The target was chorismate mutase from Gammaproteobacteria.

Target sequence: MSDQDQLKALRVRIDGLDEKILELISERASCAQQVARAKLLSLPAGEKAVFYRPEREAWVLKHIMELNQGPLDNEEVARLF

Starting minibinder sequence: SDLEKETIRAQIFALRKFRRGLLEIVEPRQKRAKAGDRKAALVIAGLQALARKARAKIRRLERRLAAMQ

Every structure and binding outcome described here was predicted by computation, and none was measured.

The first mutant, p.Ile25Gln, was a far poorer predicted binder than the starting design, which remained the baseline. Ile25, in the binder's first helix, had rested against Leu72, Glu76 and Leu80 of the target. With glutamine there, no reliable complex was predicted. A polar amide was probably ill suited to a place between two leucines, whose side chains offer no hydrogen bonds.

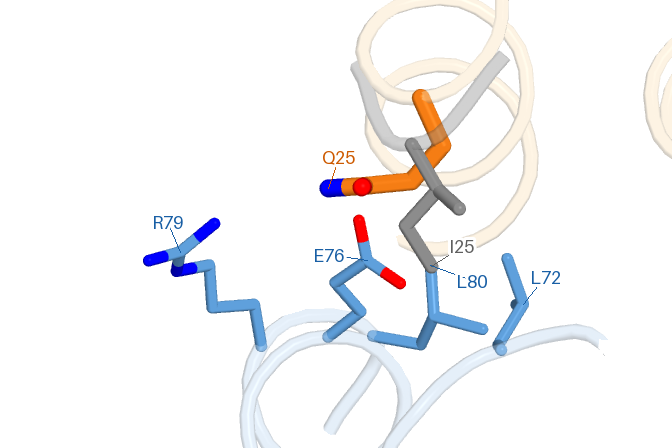
The p.Ile25Gln site, with the old side chain in gray, the new one in orange, and target Leu72, Glu76, Arg79 and Leu80 in blue. These views use one predicted model apiece and draw its polar contacts as dashes; the text follows the consensus of the predictions, so the two can differ.

In the second helix, p.Lys57His came out ahead in the prediction and became the baseline. The lysine had lain against target Leu22, whereas the histidine only grazed target Ser26. These contacts did not explain the gain, although they suggested that the lysine's packing was dispensable.

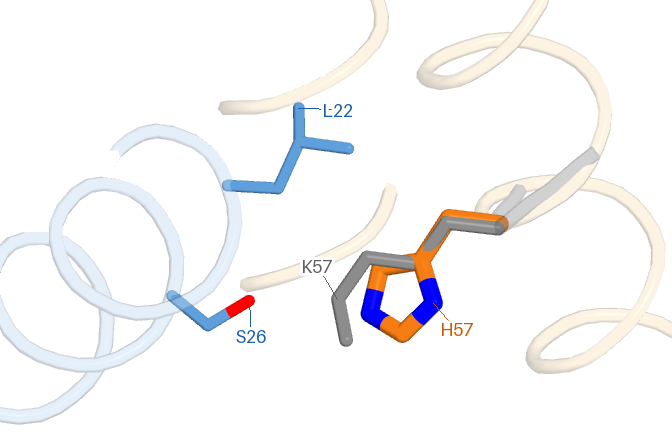
Mutation p.Lys57His beside target Leu22 and Ser26.

The first-helix mutation p.Glu6Asn left predicted binding about the same and was not kept. Both residues made a backbone hydrogen bond with target Gln33. That bond survived a shorter, uncharged side chain, so the glutamate's charge appeared to matter little.

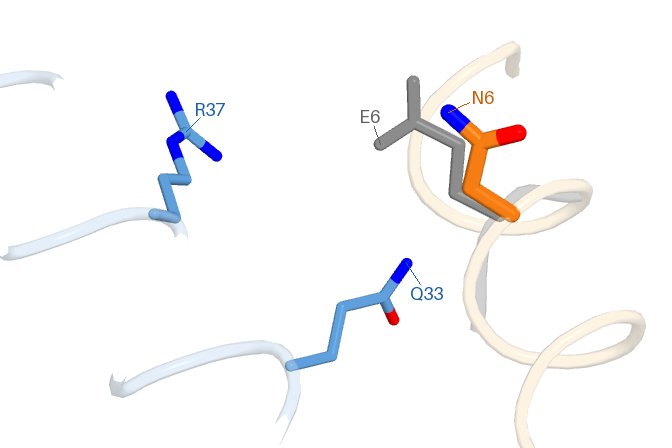
Mutation p.Glu6Asn with target Gln33 and Arg37.

Further along that helix, p.Ala14Tyr was predicted to destabilize the complex and was discarded. Alanine had made only glancing contact with target Ile25 and Ala29. Tyrosine pressed against target Ala29 and Ala32, but binder Leu3 lost its packing against target Arg37, and binder Gln11 lost its hydrogen bond to target Ser30. The bulky ring may have shifted the helix, gaining local contact at the expense of others.

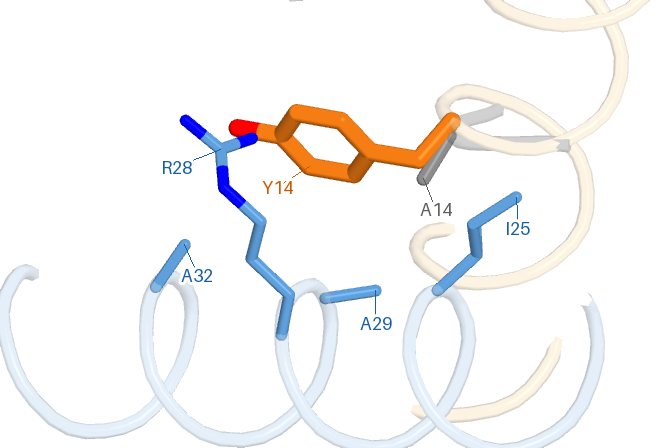
Mutation p.Ala14Tyr near target Ile25, Arg28, Ala29 and Ala32.

Mutant p.Lys17Arg finished roughly level with the baseline in the prediction, so lysine stayed. Either basic residue at this first-helix position donated a hydrogen bond to the backbone of target Phe81, and arginine's larger guanidinium group brought no evident advantage.

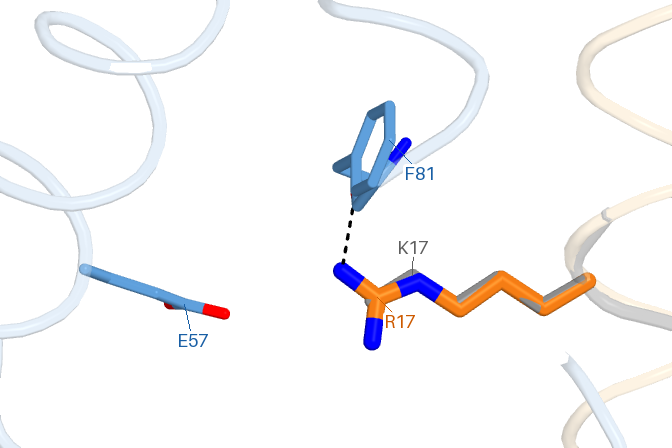
Mutation p.Lys17Arg with target Glu57 and Phe81.

Mutant p.Ile25Arg was expected to be a much weaker binder and was rejected. Isoleucine had fitted against target Leu72, Glu76 and Leu80, but the arginine mutant could not be placed on the target with confidence. Although arginine could in principle have paired with Glu76, it fared as glutamine had. Together, the two mutants suggested that this position needed a nonpolar side chain.

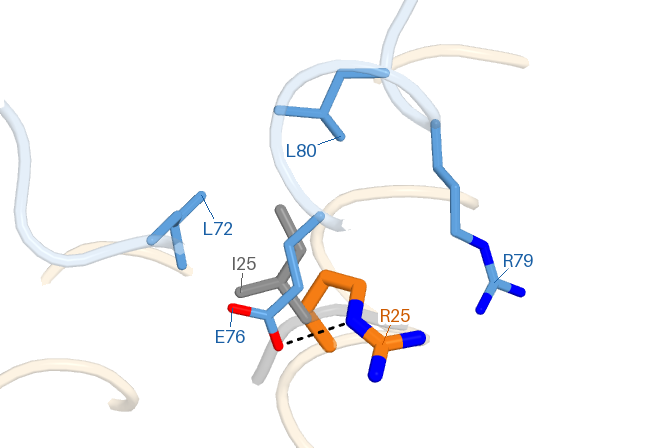
Mutation p.Ile25Arg among target Leu72, Glu76, Arg79 and Leu80.

Mutation p.Glu6Tyr made no appreciable difference to the prediction, and the baseline stood. Tyrosine preserved the backbone hydrogen bond with target Gln33 and also leaned against that residue, while binder Leu3 no longer packed against target Arg37. With acidic, amide and aromatic residues all performing alike, position 6 looked permissive.

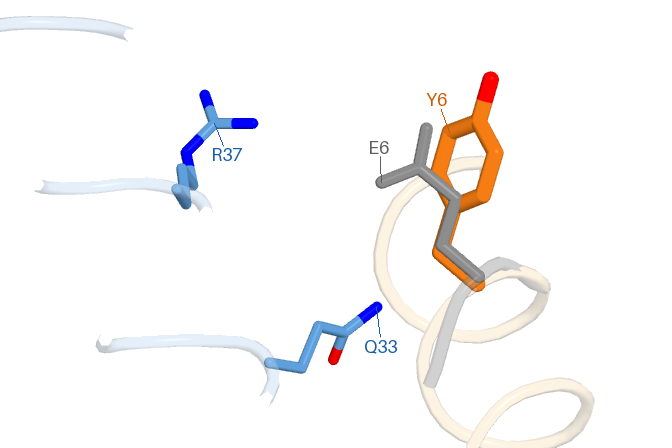
Mutation p.Glu6Tyr beside target Gln33 and Arg37.

The second-helix mutant p.Leu50Asn came out far behind in the prediction and was dropped. Leucine had covered target Asp18 and Leu22, and its replacement left no dependable model of the complex. Asparagine is branched like leucine but polar, so the likely cause was the loss of a hydrophobic surface facing the target helix.

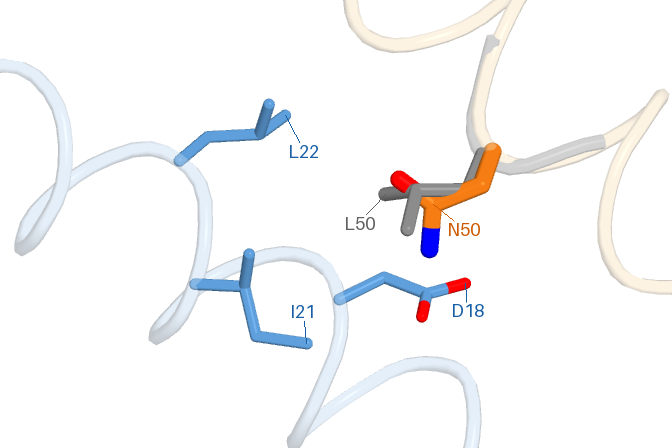
Mutation p.Leu50Asn with target Asp18, Ile21 and Leu22.

Mutation p.Phe18Ala was predicted to destabilize the complex severely and was not carried forward. From the first helix, the phenylalanine ring had reached into a cluster formed by target Ile21, Leu22, Ile25 and Leu80. The alanine mutant had no convincing bound arrangement, presumably because a methyl group could not fill the space between these hydrophobic side chains.

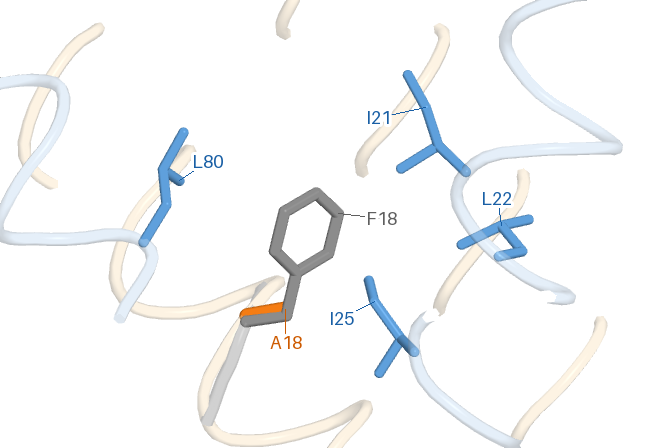
Mutation p.Phe18Ala facing target Ile21, Leu22, Ile25 and Leu80.

Mutant p.Gln11Glu was a better predicted binder, and Glu11 joined His57 in the baseline. Glutamine, in the first helix, had lain against target Ser26 and formed a hydrogen bond with target Ser30. Glutamate kept the former contact and lost the latter. The mutation added a negative charge with little change of shape, but the contacts did not reveal why this helped.

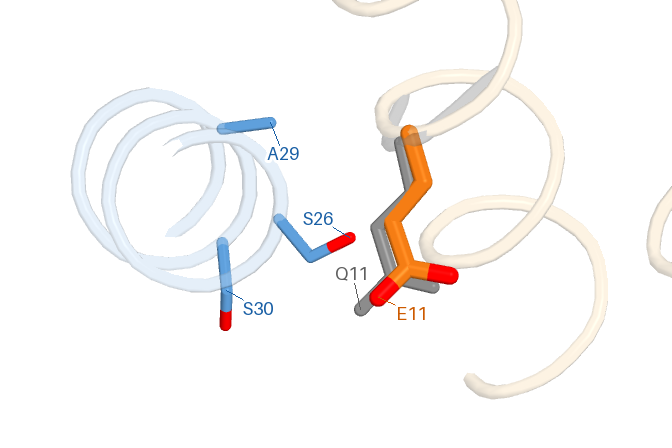
Mutation p.Gln11Glu near target Ser26, Ala29 and Ser30.

Mutation p.Val43Pro was predicted to stabilize the complex and was added to the baseline. Valine had scarcely reached Leu72, in a target loop, whereas proline settled against it. Binder Leu47 also came to rest on that leucine, and binder Glu11 gained a hydrogen bond to target Ser26. Proline is often tolerated near the start of a helix, and its rigid ring may have positioned the second helix to cover the loop more closely.

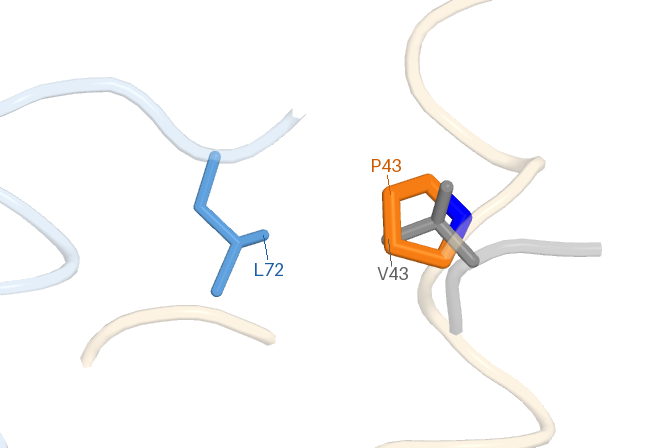
Mutation p.Val43Pro next to target Leu72.

Mutation p.Leu15Ser was essentially neutral in the prediction and was not adopted. Leucine, in the first helix, had packed against target Ile25, which serine only brushed. Binder Leu50 lost its contact with target Leu22, while binder His57 picked up that residue and formed a hydrogen bond with target Ser26. These gains may have offset the losses.

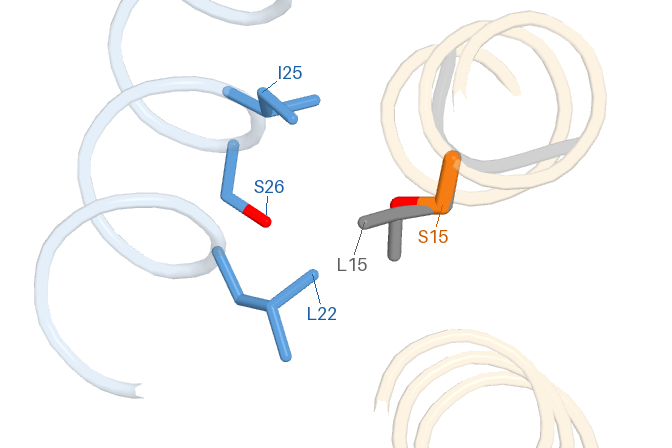
Mutation p.Leu15Ser with target Leu22, Ile25 and Ser26.

The reversion p.Glu11Gln was expected to bind about as well as the baseline, which retained glutamate. Glutamine still lay against target Ser26, but the hydrogen bond moved from that serine to target Ser30. Glutamate's earlier advantage was thus no longer apparent with Pro43 in the binder, a reminder that the effect of a mutation can depend on its background.

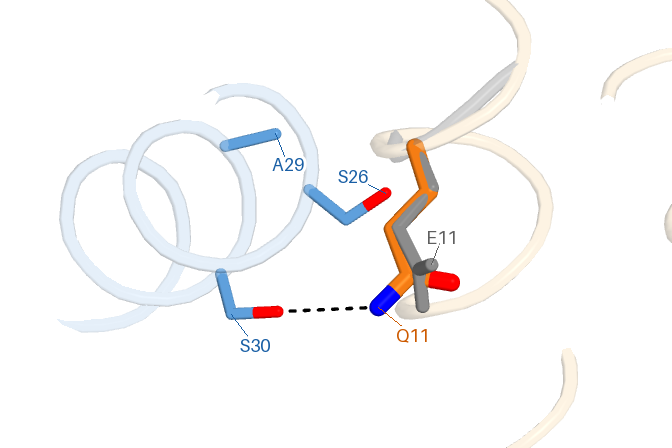
Mutation p.Glu11Gln beside target Ser26, Ala29 and Ser30.

Near the binder's amino terminus, p.Leu3Glu neither helped nor hurt noticeably in the prediction and was set aside. Leucine had only skimmed target Gln33 and Arg37, whereas glutamate lay along Arg37 and formed a salt bridge with it. Ion pairs at the edge of an interface compete with water, which may explain why this one added so little.

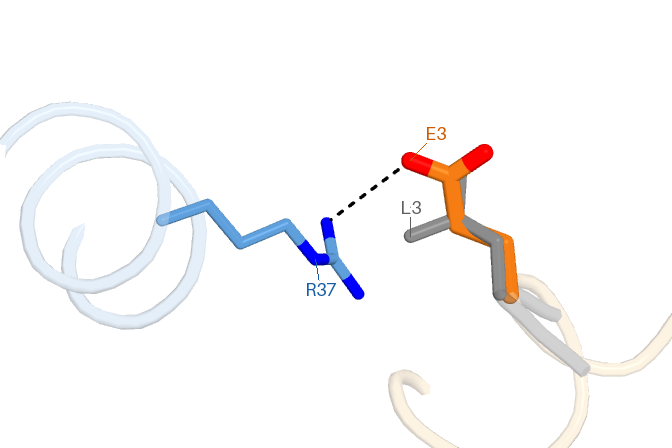
Mutation p.Leu3Glu next to target Arg37.

Mutant p.Leu22Val was a comparable predicted binder, and the baseline was unchanged. Both side chains reached from the first helix to target Leu80, although with valine, binder Leu47 lost its packing against target Leu72, as did binder Leu50 against target Leu22. A smaller hydrophobic residue seemed sufficient here.

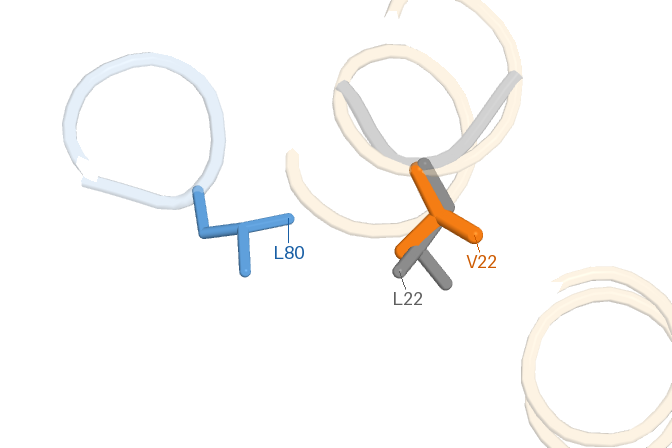
Mutation p.Leu22Val facing target Leu80.

In the second helix, p.Leu47Phe was expected to hurt binding and was not kept. Phenylalanine touched target Leu72 as leucine had, and binder Ile25 gained contact with target Arg79. However, binder Pro43 lost its packing against Leu72, and binder Glu11 lost its hydrogen bond to target Ser26. The larger ring probably disturbed the fit that had arrived with the proline.

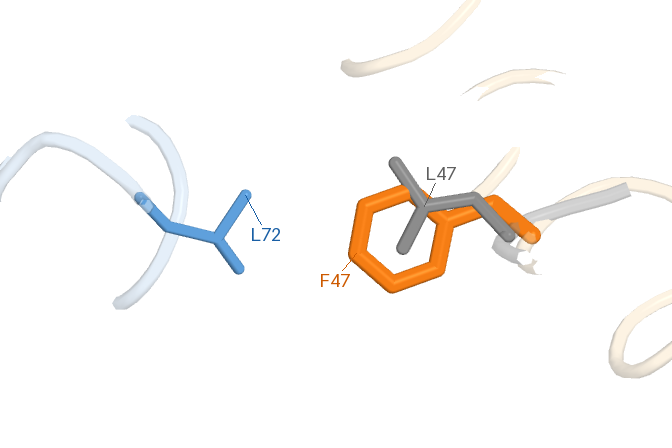
Mutation p.Leu47Phe beside target Leu72.

The best design overall was p.Gln11Glu/p.Val43Pro/p.Lys57His, a far better predicted binder than the starting design, with a confidently modelled interface.

Final sequence: SDLEKETIRAEIFALRKFRRGLLEIVEPRQKRAKAGDRKAALPIAGLQALARKARAHIRRLERRLAAMQ

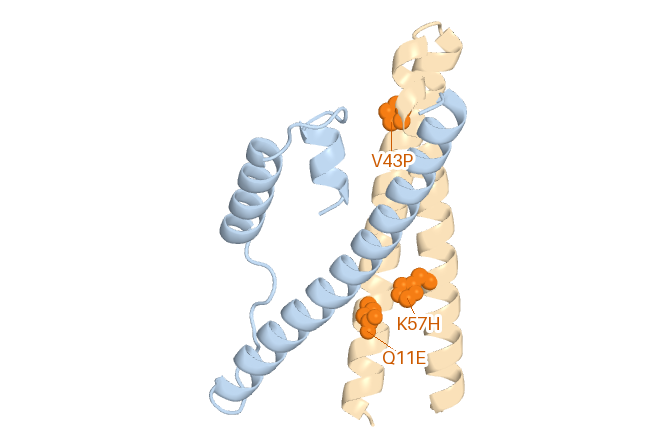
The whole final complex, with the target in pale blue, the binder in pale orange and the side chains of p.Gln11Glu/p.Val43Pro/p.Lys57His as orange spheres.

Against this target, the predictions favored a hydrophobic core carried by three binder positions: a large nonpolar residue such as Phe18 for target Ile21, Leu22, Ile25 and Leu80, and aliphatic residues such as Ile25 for target Glu76 and Leu80 and Leu50 for target Asp18 and Leu22. They also favored binder Pro43 and Leu47 over target Leu72, histidine at binder position 57 and, less firmly, glutamate at 11. Salt bridges from binder Glu24 to target Arg79, binder Arg29 to target Glu76, and binder Lys53 to target Asp15 and Asp18 flanked the core, but their value was not tested.

Binder positions 3, 6, 15, 17 and 22 tolerated the substitutions tried without benefiting from them. The changes to avoid, according to the predictions, were polar or charged side chains at 25, a polar one at 50, removal of the ring at 18, and added aromatic bulk at 14 or 47.